# Redesigning a minibinder for a bacterial acetyltransferase

The target is bacterial 2,3,4,5-tetrahydropyridine-2,6-dicarboxylate N-acetyltransferase.

Target sequence: MIQSLGSHCPSIDPTAFVAENATLVGKVSVGPGASVWYGAVLRADLAAIQVGAGSNIQDNCVLHLDEGMPCLVGEGVTVGHGAILHGCTIEDNCLIGMGAILLNGAVIGRDSMVGAGALITQNTVIPAGSLVLGSPAKVKRMLTPEEVESIRRSAQEYRQMAALHQVGK

Starting binder: SREELIELMREVLDALEELVPSAAPGAKKRLKNILKIAKNDEELRELAETYMRAAERILIANGVSKERARRIYEEFRAKFDRLRQ

Structure prediction before any mutation:
């Protein structure tokens, strides 16, 4: 379901895949080659949601926000199944593990990996290249170059998979 | 230096407060968290860079034109690059 709120209509690049049962409401932008998967809810009623090029918002994710606290997903980002992103900023080439919860004002530095089920508390800033685990989450170590590349590879694989689902429409 | 990086981040916060007042409380808290968690000057520098990039994205998302937000970021970037240590 794609729903406008007043003059704020979801803007979806023609190359993006948005699953039939995903819900996009209000000021949502979905960039080139990005994908929004089954049952995901992106509700931009108080501020903007942006999904950068080549990023994937996996099944049953919830993206919401507060006034002055948009939900900003960079390029080549993987957001794992059932994650909750609330008023946070995720820089390029990050992997957000399934079921993770990112709260208002959190900033995830580029090339970072957030573990499954992690809780990133309000206004936490994570340095670039971090492995972040736990609830509440802590930086455990820096990612290796191979791990950073694996994030990029995972996003590319999802982009290819999304193309298969796009053709079926 | 540490003090110069902190002053740069404070300038970023001032820009957010002027242009998008509703984003300022969060940005102030993020600055406080950075100062609390930075272990050394190298990490502080990386966190400051992240802070600057996030501010540009937040400005744009809150209605500041892409051109204006980029100019503001580039001014901070120029200062940041001069603070190599």

All structures and binding changes here are computed by a model that judges predicted interfaces, and none is measured.

## Helices 2 and 3 along the target's surface

The first candidate is p.Asn62Glu in the binder's helix 3, where Asn62 only grazes target Gly68 and Pro70. Predicted affinity rises, and this becomes the running best. Glu62 stays lightly against both residues and also brushes target Ala47, contacts too faint to explain the gain.

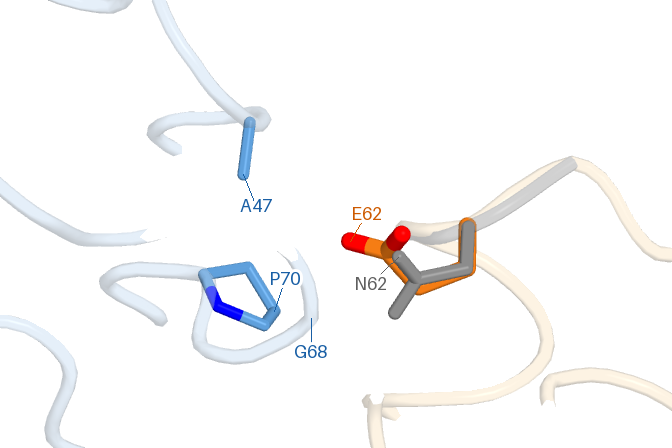
p.Asn62Glu beside target Ala47, Gly68 and Pro70, with the old side chain gray, the new one orange and target residues blue. Here and below, any dashes link polar atoms that lie close in one sampled model; the description keeps to bonds found in a majority of the models.

In helix 2, p.Asn33His replaces an amide that hydrogen-bonds to the backbone of target Asn123. Predicted affinity holds about level, so the running best stays. His33 rests on target Thr124 and Val125 and bonds to the Val125 backbone instead, apparently an even trade.

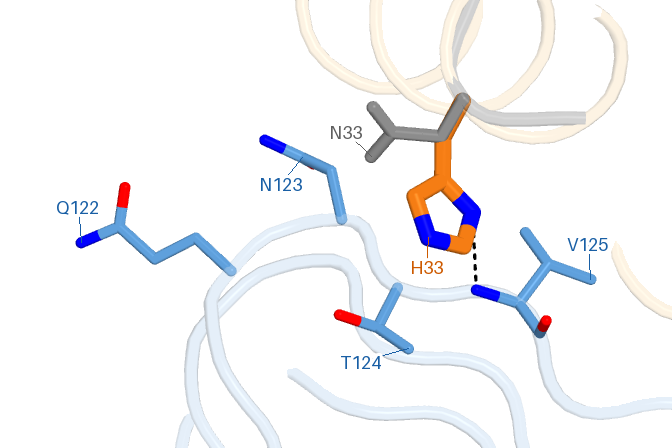
p.Asn33His with target Gln122, Asn123, Thr124 and Val125.

Binder Arg57, in helix 3, lies against target Glu91 and forms salt bridges with it and Asp92. The swap p.Arg57Leu is predicted to impair binding severely and is dropped. Leu57 just reaches target Leu72 and Thr89. A shorter, uncharged side chain is probably a poor match for the neighboring acidic patch.

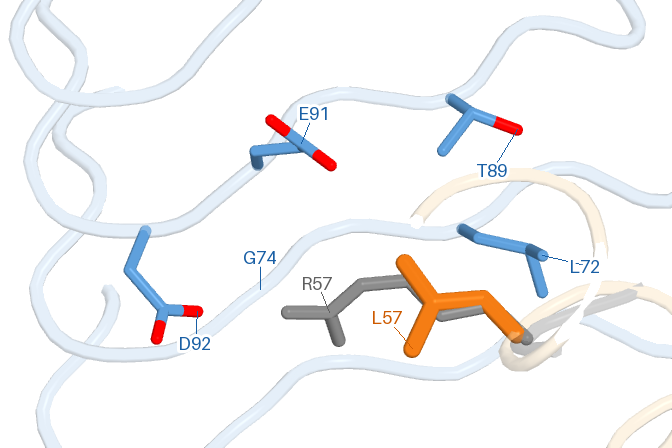
p.Arg57Leu with target Leu72, Thr89, Glu91 and Asp92.

The next candidate pairs p.Leu47Ala with p.Glu62Met. In helix 3, Leu47 packs against target Val125 and Pro127, while Glu62 skims target Ala47, Gly68 and Pro70. Predicted affinity falls sharply, and neither swap is kept. Binder Ala47 hardly reaches its partners, although Met62 settles on target Gly68 and Pro70, and binder Thr50 gains target Val107 and Gly109. Lost hydrophobic packing at position 47 is a plausible cause, but the loss of Glu62 could also contribute.

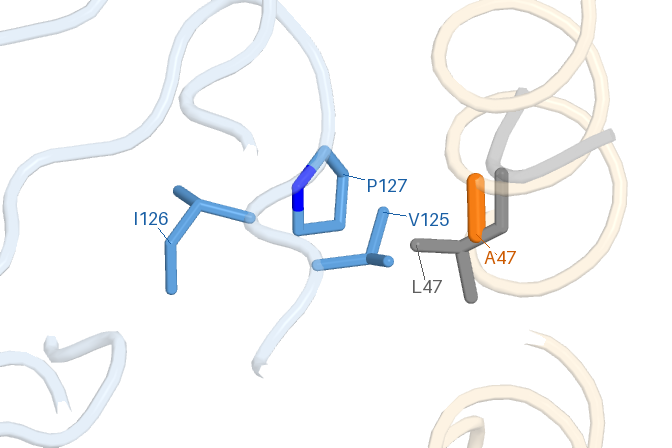
p.Leu47Ala with target Val125, Ile126 and Pro127.

## Around target Val125 and Asn123

With p.Leu47Lys, the leucine on target Val125 and Pro127 gives way to a charged side chain. The candidate is far less likely to bind, by the model, and is set aside. No reliable bound arrangement emerges. Lysine presumably brings a charge that prefers water to a nonpolar patch with nothing to balance it.

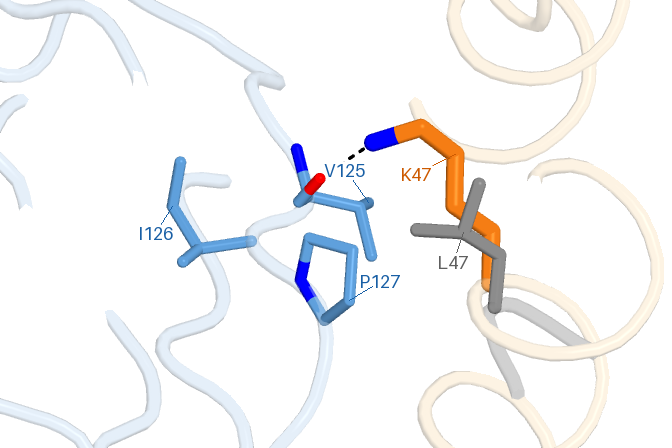
p.Leu47Lys with target Val125, Ile126 and Pro127.

Binder Ile34 meets target Val125 from helix 2. Under p.Ile34Trp, predicted affinity decreases steeply, leaving the running best in place. The model cannot place this binder with confidence. A large, rigid aromatic side chain may not fit the space that isoleucine fills.

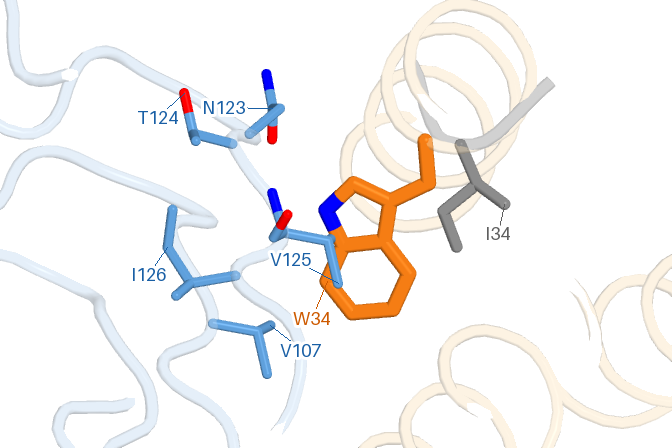
p.Ile34Trp, laid onto the earlier design's pose, with target Val107, Asn123, Thr124 and Val125.

Next, p.Arg30His accompanies p.Leu47Lys. Arg30, in helix 2, hydrogen-bonds to the backbone of target Gly105 and lies across target Val107, Asn123 and Val125, while Leu47 covers target Val125 and Pro127. The pair is predicted to impair binding greatly and is discarded. Again the pose is uncertain. Lys47 does this much alone, so the candidate says little about His30.

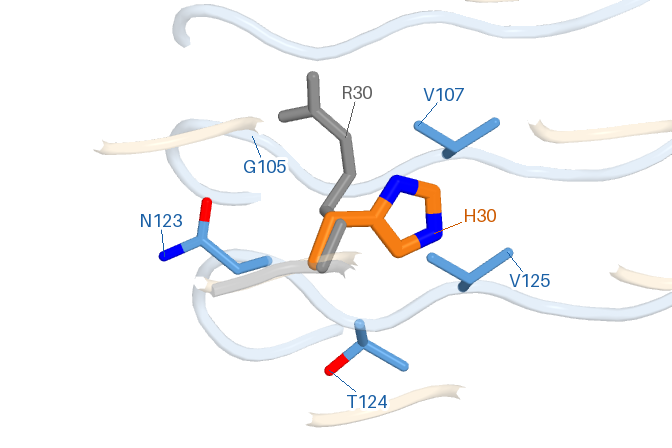
p.Arg30His, laid onto the earlier design's pose, with target Gly105, Val107, Asn123 and Val125.

The swap p.Asn33Ser shortens the binder residue that bonds to the backbone of target Asn123. Predicted affinity falls a long way, and Asn33 stays. Ser33 makes a hydrogen bond to that same backbone, so the contacts do not account for the drop. Keeping the bond is evidently not enough.

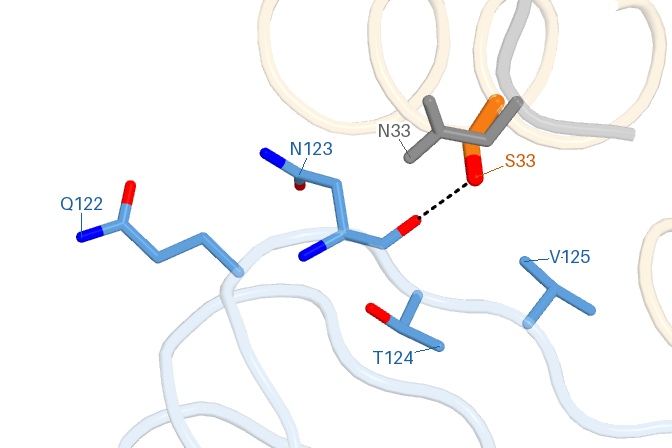
p.Asn33Ser with target Gln122, Asn123, Thr124 and Val125.

Binder Thr50 sits in helix 3 against target Val125, and p.Thr50Val exchanges its hydroxyl for a methyl. Predicted affinity increases, making this the running best, with Glu62 carried along. Val50 packs against target Val107, Gly109, Val125 and Pro127, while binder Arg30 loses its contact with Val107. Valine keeps threonine's shape, so the gain likely comes from presenting a fully nonpolar side chain to a nonpolar surface.

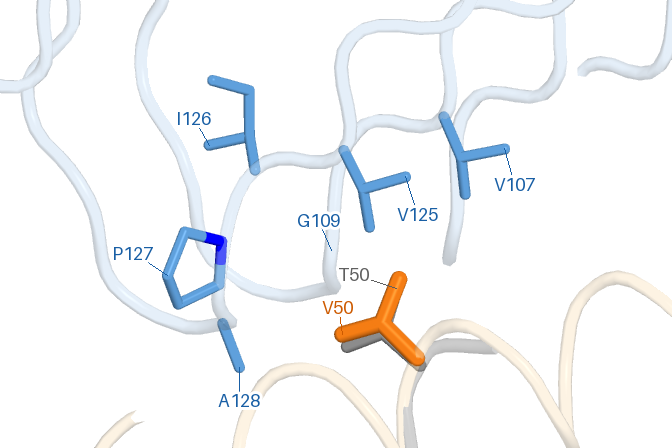
p.Thr50Val with target Val107, Gly109, Val125 and Pro127.

## The acidic patch and the start of helix 2

The swap p.Arg57Lys alters the binder residue that is salt-bridged to target Glu91 and Asp92. Predicted affinity is essentially unchanged, and the running best keeps arginine. Lys57 makes only glancing contact with target Leu72, Thr89 and Glu91, and binder Ser22 comes to rest on target Glu67. The salt bridges thus seem dispensable. Set beside leucine, lysine suggests that a long, positive side chain near the acids is sufficient.

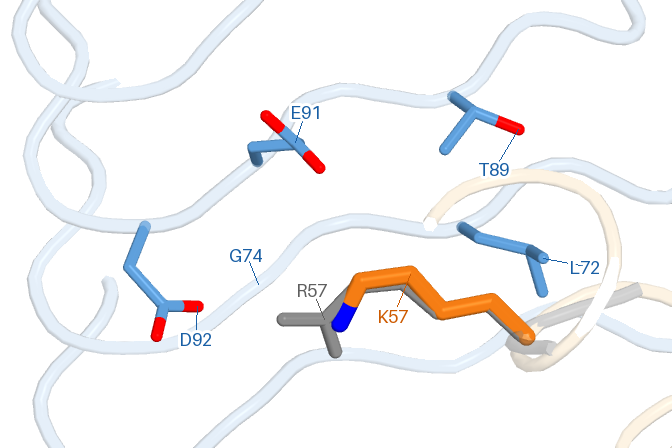
p.Arg57Lys with target Leu72, Thr89, Glu91 and Asp92.

Helix 2 takes both p.Gly26Tyr and p.Arg30Leu. Gly26 lies faintly against target Met69 and Asn123, and Arg30 bonds to the backbone of target Gly105 while packing on target Asn123 and Val125. By the model, this candidate is much less likely to bind, and it goes no further. It has no dependable pose. Tyrosine may crowd the space glycine leaves open, and leucine's side chain cannot hydrogen-bond, but the two effects cannot be separated.

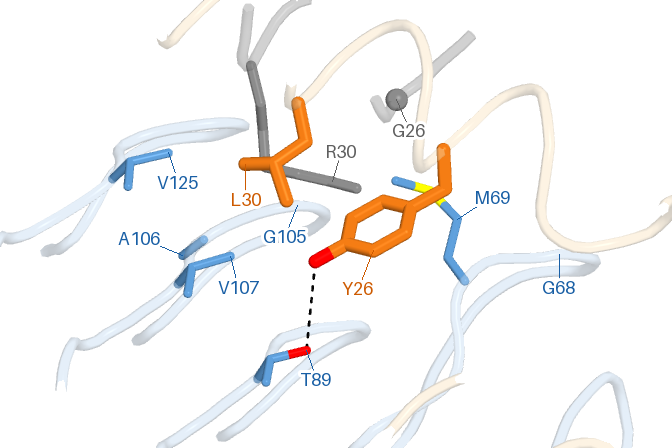
p.Arg30Leu and p.Gly26Tyr with target Gly68, Met69, Gly105, Val107 and Val125.

Another candidate combines p.Lys29Gly, at a helix 2 residue resting on target Asn123, with p.Leu47Met, at the leucine on target Val125 and Pro127. Together they are predicted to improve binding, and both join Glu62 and Val50 in the running best. Gly29 nearly lets go of Asn123, while Met47 keeps leucine's partners. Binder Arg30 now packs on target Gly105, and binder Asn33 on target Asn123. Binder Arg57 leaves target Glu91 and Asp92 for Leu72, giving up its salt bridges. The interface may be settling into a better fit, though neither swap can be credited alone.

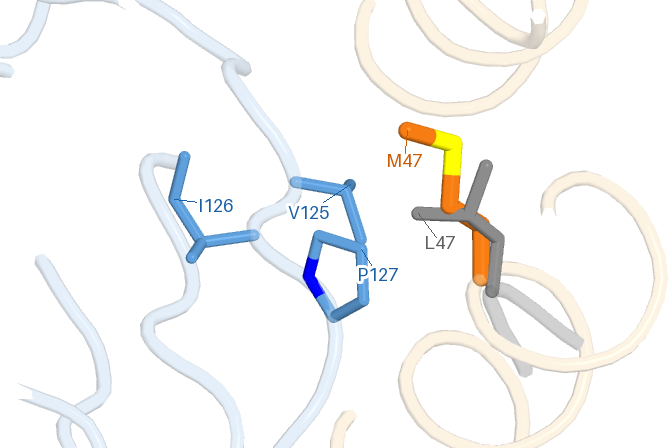
p.Leu47Met with target Val125, Ile126 and Pro127.

## Helix 1, its loop and helix 2

Neither binder Asp14 in helix 1 nor Val20 in the following loop has a lasting contact with the target. With p.Asp14Glu and p.Val20Ala, predicted affinity stays about the same, and neither is carried forward. The new residues also remain clear of the target, which probably explains the tolerance. Elsewhere, binder Arg30 regains target Val107 and binder Ile58 slips off target Pro70.

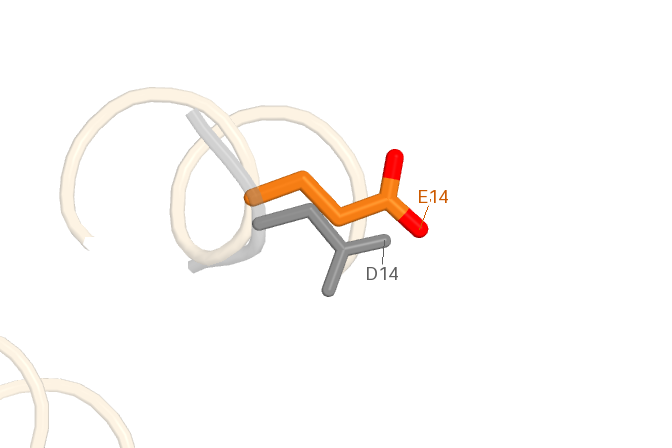
p.Asp14Glu, with no target residue near enough to be drawn.

The swap p.Ile34Phe revisits the helix 2 isoleucine on target Val125. Predicted affinity decreases heavily, so Ile34 remains. Phe34 still touches Val125, but binder Arg30, Asn33 and Arg53 lose their packing on target Val125, Asn123 and Glu91, respectively. In exchange, binder Val20 and Ser22 engage target Gly68, and Arg30 hydrogen-bonds to Asn123. The ring seems to push the binder out of position, consistent with the tryptophan result.

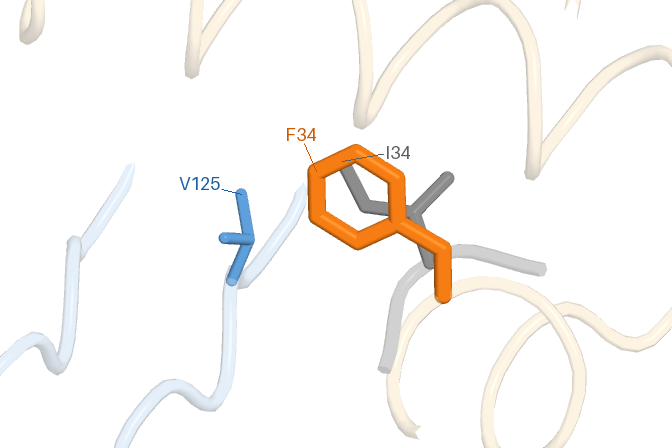
p.Ile34Phe with target Val125.

Early in helix 2, binder Ala23 just brushes target Gly68. The swap p.Ala23Ser leaves predicted affinity about where it is and is not kept. Ser23 makes the same faint contact, and its hydroxyl appears to find no partner on the target.

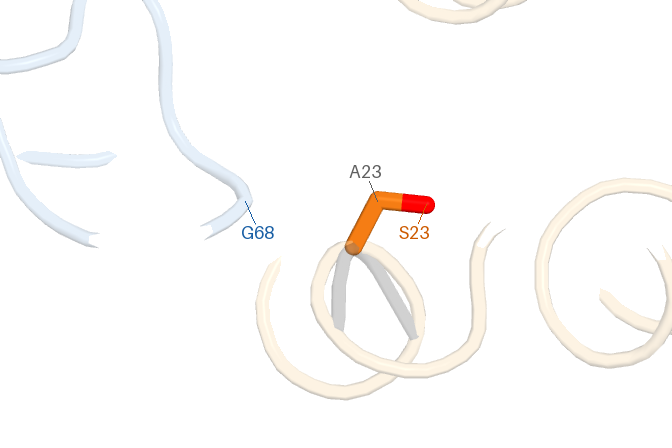
p.Ala23Ser with target Gly68.

The same p.Ala23Ser, beside target Gly68, is then paired with p.Lys28Arg, at a helix 2 residue with no regular target contact. The candidate is about as likely to bind, by the model, and the running best stands. Ser23 still skims Gly68, Arg28 stays off the target, and binder Glu62 moves against Gly68. Such mild changes at the margin probably alter little that the target encounters.

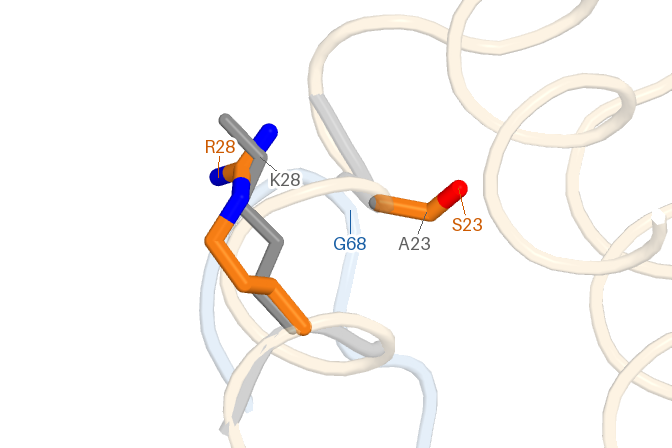
p.Ala23Ser and p.Lys28Arg with target Gly68.

Binder Ser22, in helix 2, rests on target Glu67, and p.Ser22Lys puts a positive charge there. Predicted affinity shows no real change, so serine stays. Lys22 lies against target Gly68 and forms no salt bridge with Glu67. An opposite charge nearby seems to offer little at this edge.

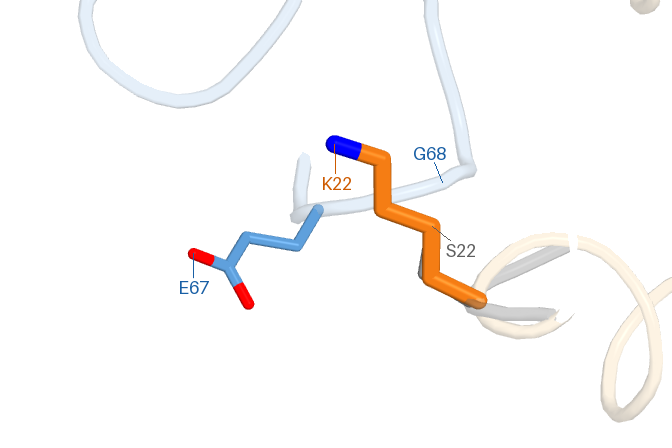
p.Ser22Lys with target Glu67 and Gly68.

## Helix 3 across the target's strands and loops

This candidate combines p.Val50Ile with p.Arg57Leu. In the running best, Val50 packs on target Val107, Gly109 and Val125, and Arg57 on target Leu72. Predicted affinity falls, and both swaps are left behind. Ile50 trades Gly109 for target Pro127, Leu57 only grazes Leu72 and target Thr89, and binder Arg53 stops packing on target Glu91. Leu57 is the likelier cause, given its earlier result alone, and the effect of isoleucine remains unresolved.

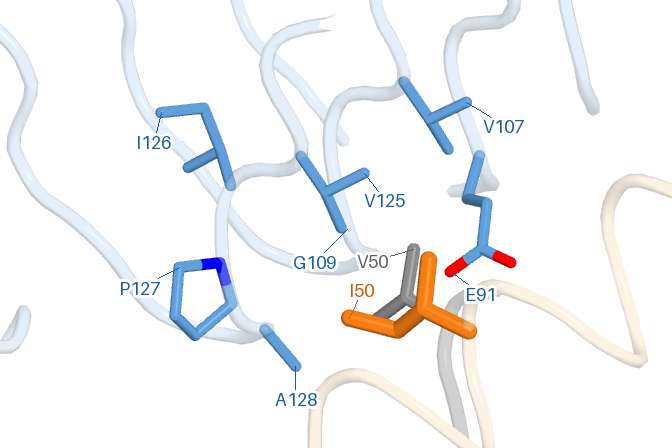
p.Val50Ile with target Glu91, Val107, Gly109, Val125 and Pro127.

## The whole interface

The overall best carries p.Lys29Gly, p.Leu47Met, p.Thr50Val and p.Asn62Glu. Its predicted affinity is far above that of the starting binder, and the model is confident of its interface.

Final binder: SREELIELMREVLDALEELVPSAAPGAKGRLKNILKIAKNDEELREMAEVYMRAAERILIAEGVSKERARRIYEEFRAKFDRLRQ

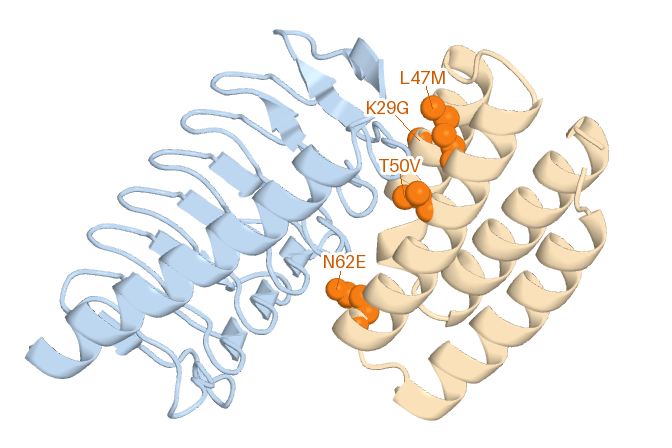
The final complex, with the target pale blue, the binder pale orange and side chains that differ from the start as orange spheres.

The predictions favor a closely fitted hydrophobic center on target Val107, Val125 and Pro127. On the binder, that means isoleucine at 34, leucine or methionine at 47 and valine at 50, with Ala54 beside them. Aromatic rings at 34 and lysine at 47 are best avoided, and alanine at 47 is suspect.

Next to this center, the predictions favor asparagine or histidine over serine at binder position 33, facing the target's Asn123 loop. Binder Arg30 bonds to the backbone of target Gly105 and is prudent to keep, although it is never replaced alone. Near target Glu91, binder Arg53 supplies a salt bridge, and position 57 does better with arginine or lysine than with leucine, even without a bridge of its own.

Farther along, binder Ile58 and Ala61 cover target Pro70, and glutamate is favored over asparagine at binder position 62 for reasons the contacts leave open. Binder Gly29 is supported only together with Met47. The swaps tried at binder positions 14, 20, 22, 23 and 28 make little predicted difference.